The target is a DUF3232 domain-containing protein from Eubacteriales.

Target sequence: MINEETISSLLKIYKDDEKILNTIERCLISFEEYHSQIYKLEICMKIFSNGNVDKDNYKIKIEELDKSRTTYHNALLGNVNVLNRLAEKNTLPPFYDGKVSQDRPYRREVANGVLQYVEKIVENRS

Starting minibinder sequence: SEEERRERLKAEIEEKKEKIRRLIERFKRRIAEAGGDSPLLKFRLERARIRGENILKELDKMDVLEAAEYAKMMVEELEEILR

This is the structural model for those sequences.
């Protein structure tokens, strides 16, 4: 999760650059939504496996959550790409080695990488 | 028995919803205390508030078992945002 110290530093750095600040905001929102989709999906799968429940209903929910999880992940990747393009090379580090991957290991790294990336921004501009 | 389980889950859901409502009120109070000095702090707190309100809406749409577990996870998530 993103801490208040990092947000306070980002605010100090970018209070006069509304475009970058809004793009960081969208990255943070999609980050939170992606993680919530992961949790929601995992919970439904557990209830489906362990519960005395309507299995057909949970099967449908799991399929929808799995599909929407990918959509949220792609939205996060898109917002990160926009942020990369908007940032000056001198003031913001690249998020990855120039390219966001759709490989499954990179999906988890992007989810954790948003926090590391905003911390890099703060360190680069301190 | 099944009715007892359902009532216990409903009680758990209401407990977690009340906790989310208290977190939302804490966000609102901090936004008011911040005034106009910090637009990004306001935005951060407003985003967290909006997230909490959306979670309450989603809980109203969920089955009792799903809502109980989802509410628990979302309370933790909102608390983490404030750190």
């Amino acid at each position: 999760m993103i801490n208040e110290e990092t947000i306070s530093s980002l605010l100090k750095i970018y209070k006069d650059d509304e475009k970058i600040l809004n793009t960081i905001e969208r990255c943070l929102i999609s980050f939170e939504e992606y993680h919530s989709q992961i949790y929601k999906l995992e919970i439904c799968m557990k209830i489906f496996s362990n519960g005395n429940v309507d299995k057909d209903n949970y099967k449908i929910k799991i399929e929808e959550l799995d599909k929407s999880r990918t959509t949220y992940h792609n939205a996060l990747l898109g917002n990160v790409n926009v942020l990369n393009r908007l940032a000056e090379k001198n003031t913001l580090p690249p998020f990855y080695d120039g390219k966001v991957s759709q490989d499954r290991p990179y999906r988890r790294e992007v989810a954790n990488g948003v926090l590391q990336y905003v911390e890099k921004i703060v360190e680069n501009r301190s | 028995s099944e009715e007892e389980r359902r009532e216990r889950l409903k009680a758990e859901i209401e407990e977690k919803k009340e906790k989310i409502r208290r977190l939302i009120e804490r966000f609102k109070r901090r936004i008011a205390e911040a005034g106009g000095d910090s637009p990004l702090l306001k935005f951060r707190l407003e985003r967290a508030r909006i997230r909490g309100e959306n979670i309450l809406k989603e809980l109203d749409k969920m089955d009792v078992l799903e809502a109980a577990e989802y509410a628990k996870m979302m309370v933790e998530e909102l608390e983490e945002i404030l750190r």

All structures here are modeled, so every effect on binding is a prediction rather than a measurement.

## Variant 1: A11E/F43L

Binder Ala11, in helix 1, has no steady target contact, while Phe43, in helix 2, rests against target Glu25. The variant ranks about level with the start, which remains the working design. Leu43 still reaches Glu25 and Glu11 finds no partner, suggesting that the aromatic ring is dispensable.

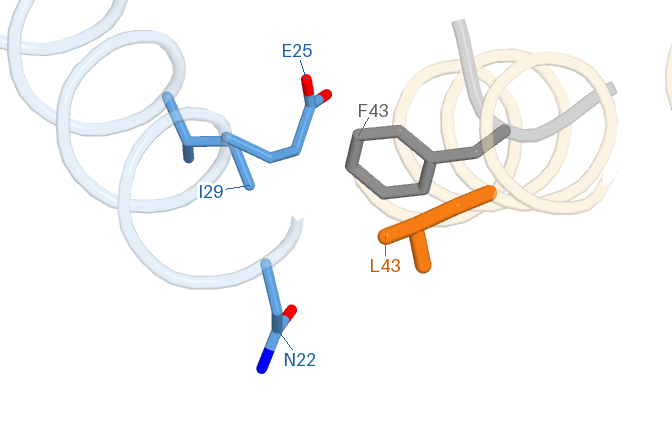
F43L beside target Asn22, Glu25 and Ile29, with the old side chain gray, the new one orange and target residues blue. Each close-up shows one of several predicted models, with close polar atoms joined by dashes; some don't hold up in repeat predictions, and the text doesn't count them.

## Variant 2: L40M/M73Y/R83H

Binder Leu40 (helix 2) touches target Leu11 and Leu21, Met73 (helix 3) meets target Tyr39, and terminal Arg83 shares a backbone hydrogen bond with target Glu4. Predicted binding is essentially unchanged, and nothing is kept. Met40 adds target Glu25, Tyr73 retains its partner, and His83 loses the hydrogen bond, so small gains and losses may cancel.

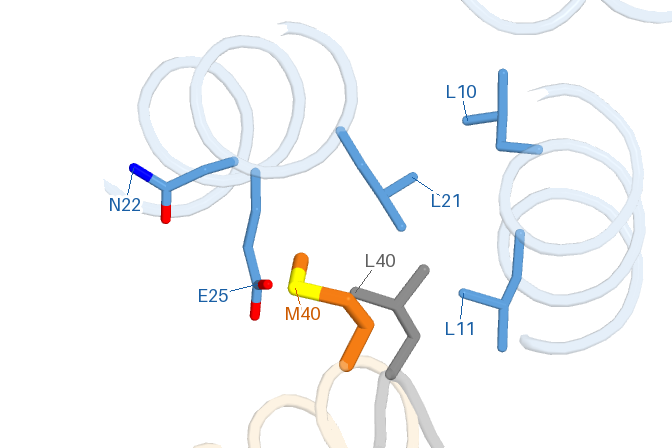
L40M with target Leu10, Leu11, Leu21, Asn22 and Glu25.

## Variant 3: K10R/F43L/E77D

Binder Lys10 (helix 1) lacks a steady partner, Phe43 meets target Glu25, and Glu77 (helix 3) grazes target Ser36. Expected affinity stays about the same, as does the working design. Leu43 again preserves the Glu25 contact and Asp77 only brushes target Met1, consistent with a largely unaltered interface.

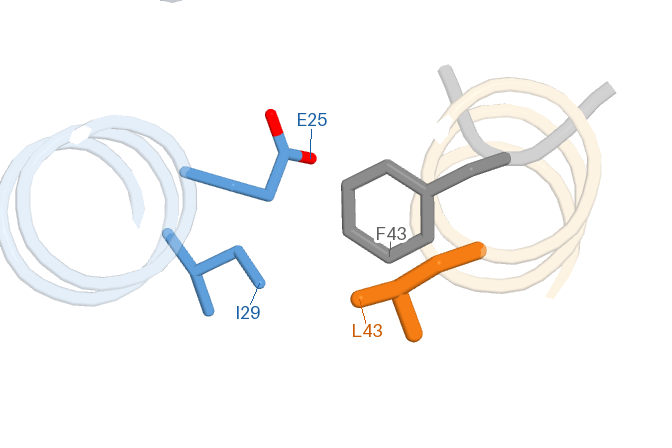
F43L with target Glu25 and Ile29.

## Variant 4: R30E/L41Q/E80A

Binder Arg30 (helix 1) forms a salt bridge with target Glu4, Leu41 (helix 2) grazes target Leu11, and Glu80 (helix 3) touches target Met1. The variant ranks lower and is dropped. The model cannot place it reliably. Reversing the charge opposite Glu4 is a plausible cause, although that replacement is not tested alone.

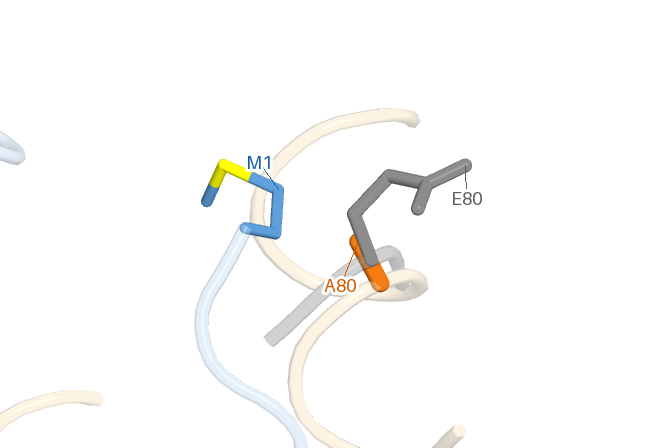
E80A near target Met1, with the variant overlaid on the working design's pose.

## Variant 5: K19L/F43I

Binder Lys19 (helix 1) makes no lasting contact, and Phe43 lies against target Glu25. The ranking hardly moves, and neither replacement is adopted. Ile43 loses that contact, while binder Arg44 gains a salt bridge to target Glu32. Position 43 appears to contribute little in this pose.

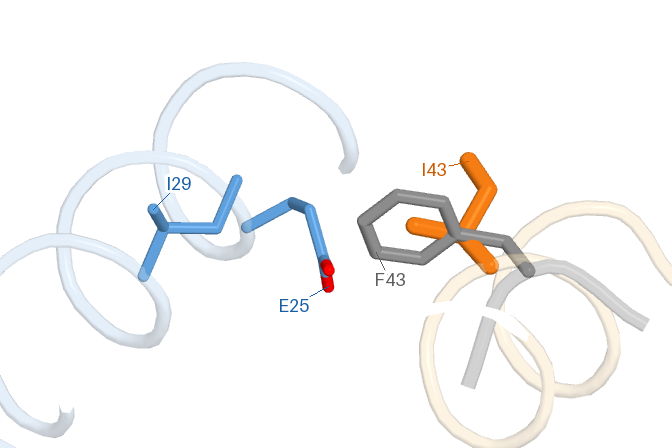
F43I with target Glu25 and Ile29.

## Variant 6: R44I/E77D

Binder Arg44, in helix 2, pairs with target Glu4 and touches target Ile7, while Glu77 skims target Ser36. This variant is predicted to bind far better and becomes the working design.

The binder shifts, bringing its Met74 against target Tyr39. Ile44 has no steady partner and Asp77 only grazes Tyr39, so their contacts do not explain the gain. E77D was part of a neutral combination in variant 3, which tentatively points to R44I or to the pair together.

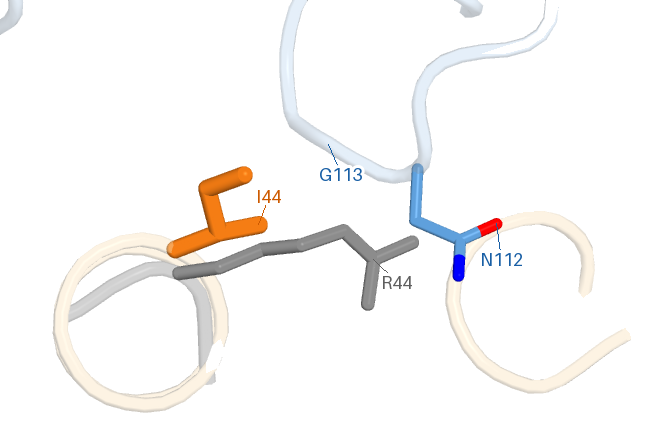
R44I near target Asn112 and Gly113, with the previous binder overlaid on the new pose.

## Variant 7: L40I/M74R

Binder Leu40 now only brushes target Leu11, and Met74, in helix 3, rests on target Tyr39. The replacements are predicted to stabilize the complex, and both are carried forward.

In another shifted pose, Arg74 keeps the Tyr39 contact and joins binder Arg51 in salt bridges to target Glu32. Ile40 just reaches target Leu21. Arginine probably suits position 74 because its long chain can lie against a ring while its charged tip meets a carboxylate.

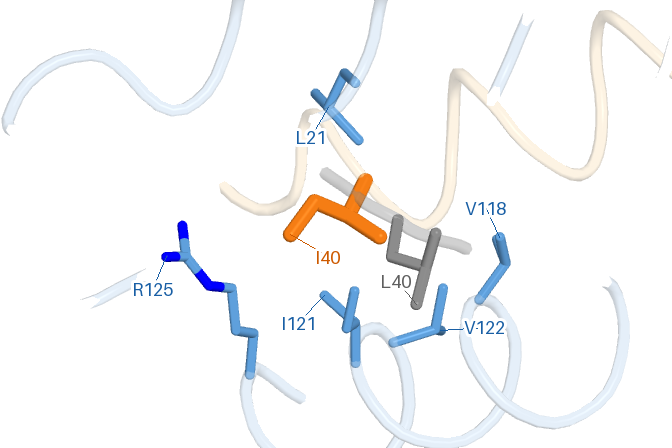
L40I near target Leu21, Val118, Ile121, Val122 and Arg125, with the previous binder overlaid on the new pose.

## Variant 8: F27Y/E46I

Neither binder Phe27 (helix 1) nor Glu46 (helix 2) touches the target consistently. By the model, the variant is much less likely to bind, and it is discarded. The new residues also lack partners, but the pose moves and binder Glu58 loses its hydrogen bond to target Ser36. An indirect effect on the binder's own packing is possible.

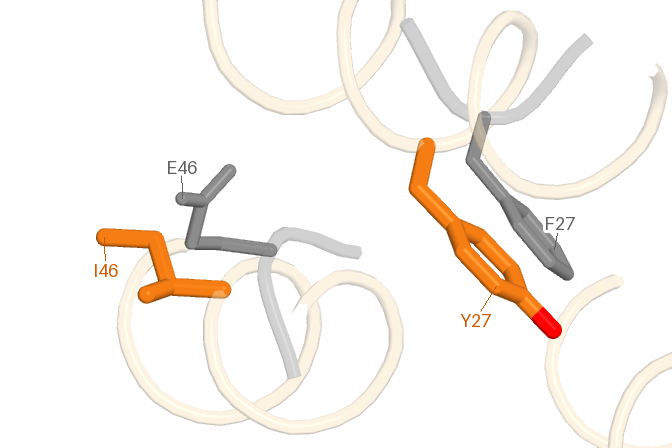
F27Y/E46I, with no target residue near enough to draw.

## Variant 9: E58F/M62L

Binder Glu58 (helix 2) hydrogen-bonds to target Ser36 and forms a salt bridge with target Lys40, which binder loop residue Met62 also touches. The pair is expected to reduce affinity sharply and is not kept. No dependable pose emerges. Phenylalanine can make neither of the glutamate's polar interactions, which may account for the loss.

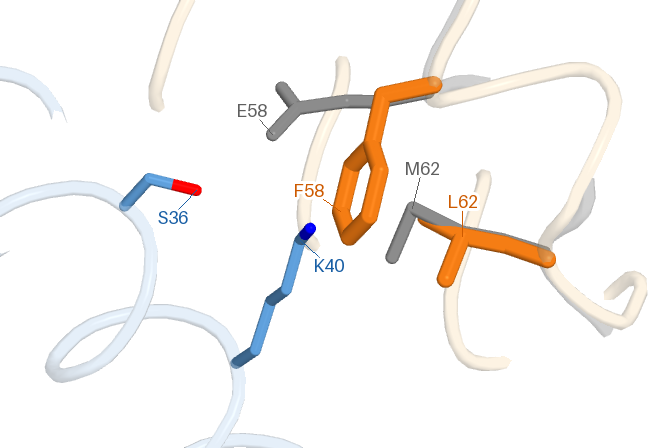
E58F/M62L near target Ser36 and Lys40, with the variant overlaid on the working design's pose.

## Variant 10: I44M/L65F

Binder Ile44 has no regular partner, and Leu65 (helix 3) lightly touches target Ile47. The variant ranks lower, so the working design stands. Met44 reaches target Leu28 and Phe65 covers target Ile47 and Val53, but binder Arg74 loses its bridge to target Glu32. Other salt bridges form, leaving the cause unclear; added hydrophobic contact evidently does not guarantee a gain.

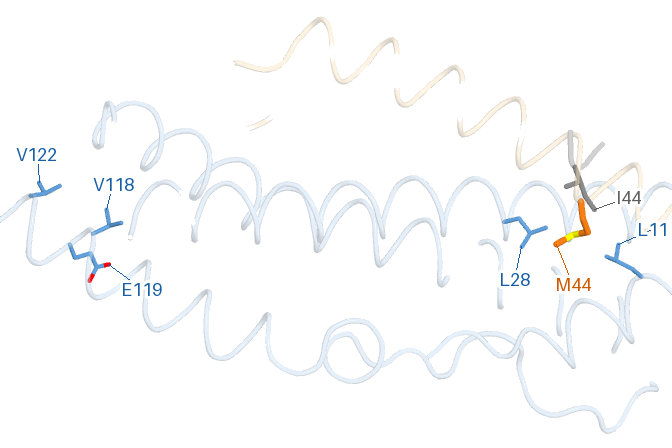
I44M with target Leu11, Leu28, Val118, Glu119 and Val122.

## Variant 11: P39E/F43V/E46I

In binder helix 2, Pro39 and Glu46 lack steady contacts, while Phe43 lies against target Glu25 and Leu28. Together the replacements are expected to enhance affinity, and all three enter the working design.

The pose shifts so that Val43 nestles against target Glu4, Ile7 and Ser8. Binder Glu39 meets target Ser8, and binder Ile40 and Arg47 settle against target Glu4. A smaller residue at 43 may allow this fit. Ile46 only grazes target Leu11 and Leu28, but its presence suggests that the loss in variant 8 depended on F27Y or on context.

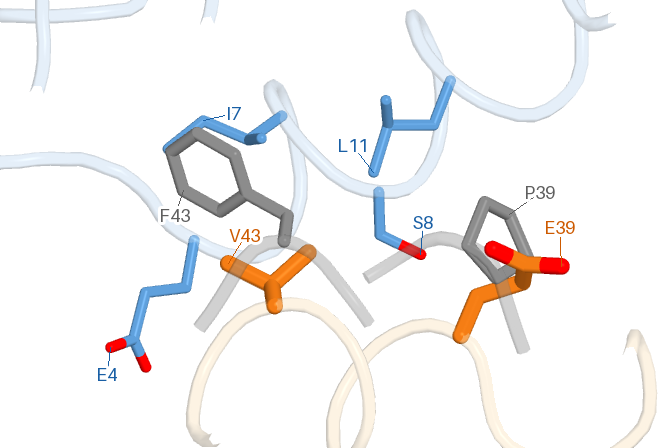
P39E/F43V near target Glu4, Ile7, Ser8 and Leu11, with the previous binder overlaid on the new pose.

## Variant 12: R47E/K57Q

On binder helix 2, Arg47 bridges to target Glu4 and touches target Leu28, while Lys57 pairs with target Glu33. Predicted binding is far worse, and the variant is set aside. Glu47 puts a negative charge beside Glu4, and Gln57 has no steady partner. Repulsion and lost charge pairing likely both matter on this acidic surface.

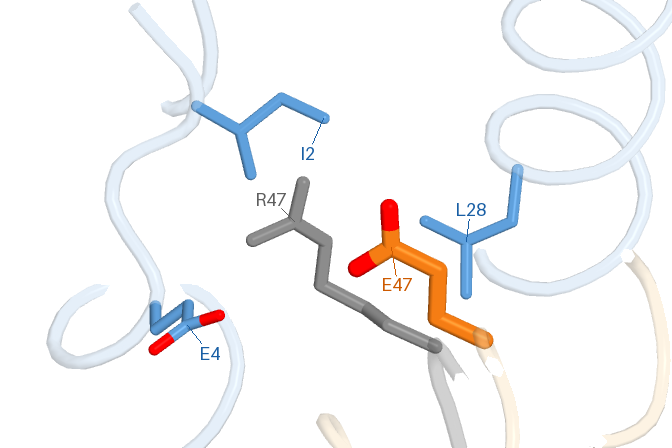
R47E with target Ile2, Glu4 and Leu28.

## Variant 13: I46L/R47E/R74A

Binder Ile46 skims target Leu11 and Leu28, Arg47 pairs with target Glu4, and Arg74 engages target Glu32 and Tyr39. The combination is predicted to destabilize the complex greatly and is rejected. Leu46 sits more closely on Leu28, but Glu47 again faces a like charge and Ala74 loses both partners. Removing the arginines probably outweighs the extra packing.

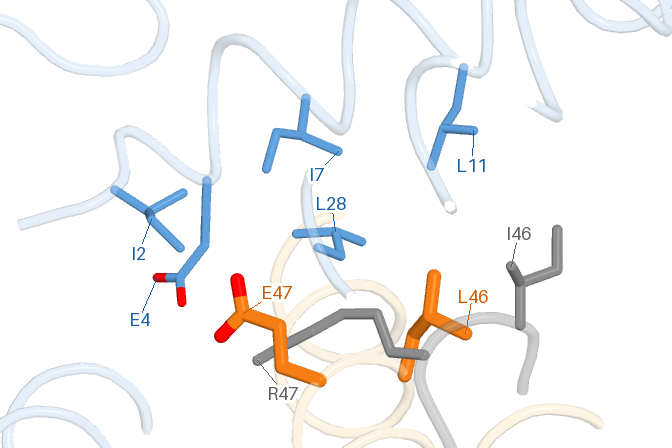
I46L/R47E with target Ile2, Glu4, Ile7, Leu11 and Leu28.

## Variant 14: I44Y/D77Y

Binder Ile44 and Asp77 make only glancing contact with target Glu4 and Tyr39, respectively. The variant ranks lower and is not retained. Tyr44 hydrogen-bonds to the backbone of target Ile2, and Tyr77 to target Glu32. However, the binder moves, and its Ile40 and Val43 leave Glu4. The rings may win their contacts at the expense of the existing fit.

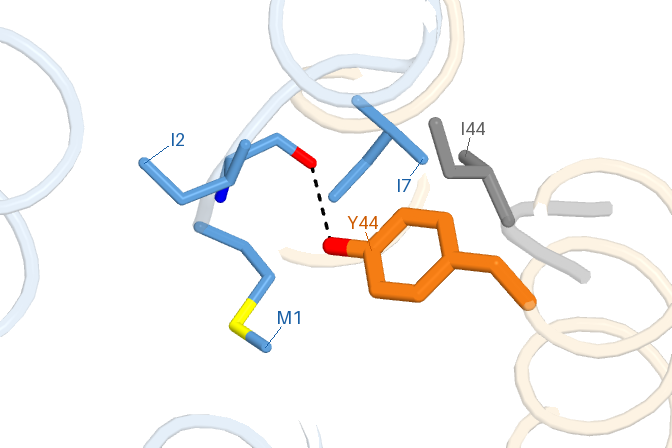
I44Y near target Met1, Ile2 and Ile7, with the previous binder overlaid on the new pose.

## Variant 15: V43H/I46W

Binder Val43 sits against target Glu4, Ile7 and Ser8, and Ile46 brushes target Leu11 and Leu28. The model finds this variant less likely to bind, leaving the working design unchanged. In an altered pose, His43 hydrogen-bonds to target Glu25 instead, and Trp46 finds no lasting contact. The larger side chains may not fit the arrangement that valine allows.

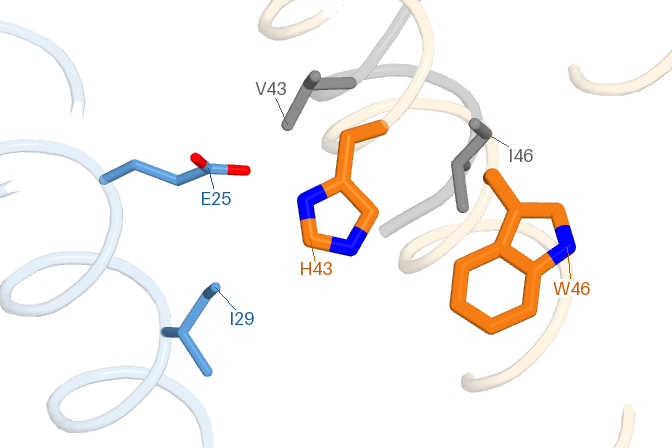
V43H/I46W near target Glu25 and Ile29, with the previous binder overlaid on the new pose.

## Variant 16: R47N/M62R

Binder Arg47 engages target Glu4 and Leu28, whereas Met62 now just reaches target Lys40. The variant ranks far lower and is dropped. Its placement on the target is uncertain. Asparagine lacks arginine's reach and charge, and Arg62 could repel Lys40, so either replacement may be responsible.

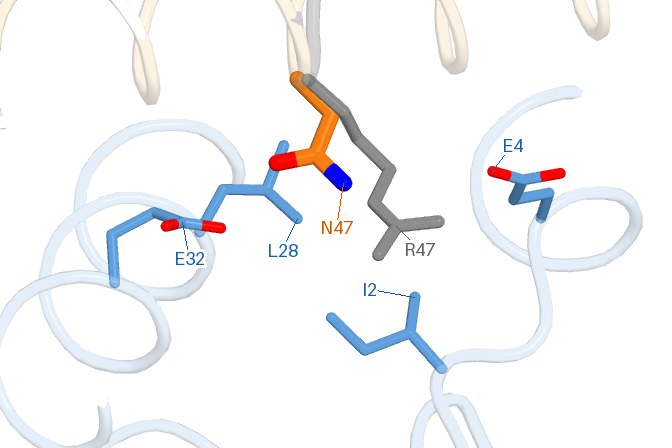
R47N near target Ile2, Glu4, Leu28 and Glu32, with the variant overlaid on the working design's pose.

## Variant 17: K10R/I44R

Binder Lys10 has no steady contact, and Ile44 grazes target Glu4. The variant is predicted to bind better and becomes the working design.

Arg44 forms a salt bridge with Glu4, and binder Asn54 and Tyr70 gain hydrogen bonds to target Ser36. Arg10 still lacks a partner, so the bridge is a plausible, though unisolated, cause. This restores the arginine removed in variant 6, suggesting that its value depends on the pose and its neighbors.

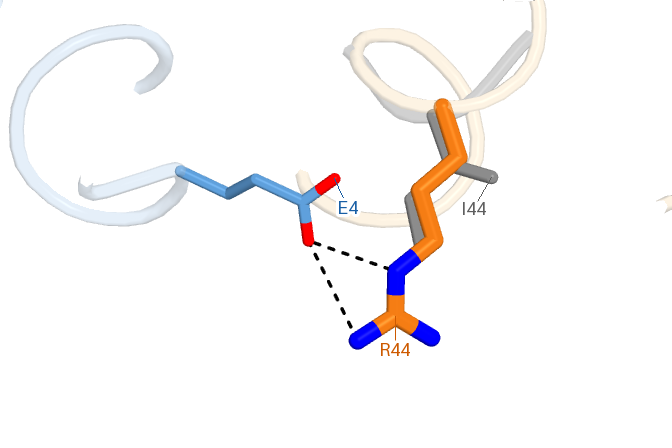
I44R with target Glu4.

## Variant 18: R44Y/D63Y/L65A

Binder Arg44 pairs with target Glu4, loop residue Asp63 skims target Tyr58 and Lys61, and Leu65 brushes target Ile47 and Val53. These replacements are expected to reduce affinity, and none is kept. Tyr44 touches Glu4 without complementing its charge, while Tyr63 and Ala65 lack steady contacts. The missing salt bridge likely contributes.

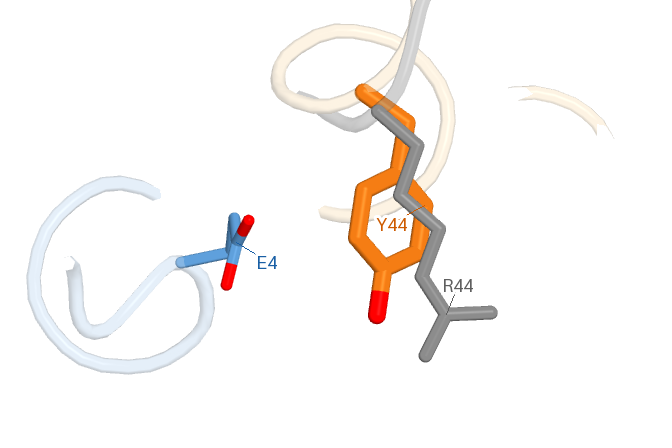
R44Y with target Glu4.

## Variant 19: I50Y/D63E

Binder Ile50, in helix 2, rests on target Leu28, Ile29 and Glu32, and Asp63 lightly touches target Tyr58 and Lys61. The variant is predicted to bind far worse and is discarded. Tyr50 keeps the hydrophobic contacts and hydrogen-bonds to target Glu25, which loses its salt bridge with binder Arg49. Glu63 behaves much as the aspartate did, making the bulky tyrosine the likelier cause.

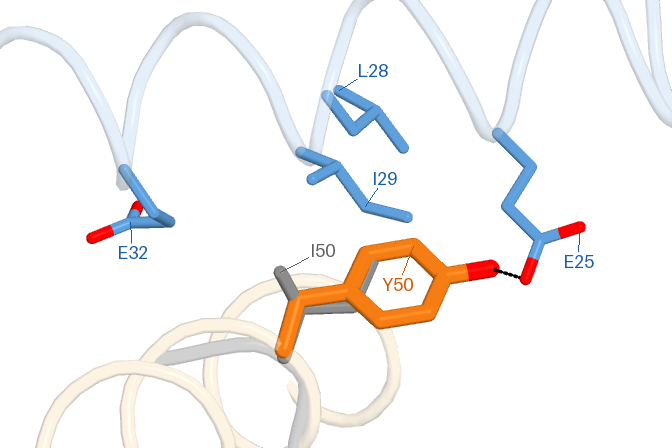
I50Y with target Glu25, Leu28, Ile29 and Glu32.

## What the predictions favor

The best design is variant 17, which ranks far higher than the start and differs from it by K10R/P39E/L40I/F43V/E46I/M74R/E77D. Its interface is modeled with confidence.

Final sequence: SEEERRERLRAEIEEKKEKIRRLIERFKRRIAEAGGDSEILKVRLIRARIRGENILKELDKMDVLEAAEYAKMRVEDLEEILR

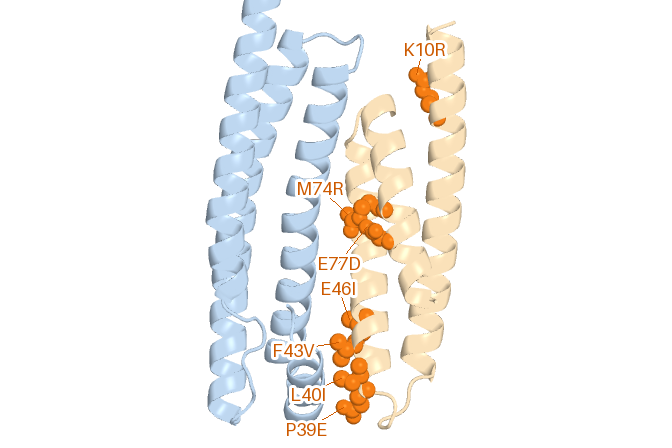
The final complex, with the target pale blue, the binder pale orange and side chains that differ from the start as orange spheres.

The predictions favor long, positive side chains facing the target's glutamates. Binder Arg44 and Arg47 pair with target Glu4, Arg49 with target Glu25, Arg51 and Arg74 with target Glu32, and Lys57 with target Glu33. Farther along, the charges reverse: binder Glu58 and Glu66 meet target Lys40 and Lys61, respectively. Binder Asn54 and Tyr70 supply hydrogen bonds to target Ser36.

Between these polar contacts, the model prefers compact aliphatic residues on helix 2, with Ile40 and Val43 against the target's first helix and Ile50 on target Leu28 and Ile29. On helix 3, binder Tyr70 and Met73 cover target Tyr39 and Ile43.

In the final pose, the predictions argue against acidic residues beside target Glu4, removing the charges at binder positions 44, 47, 58 or 74, and placing rings at 43, 44 or 50, even when they add hydrogen bonds. Because every variant combines replacements, these single-position preferences remain inferences.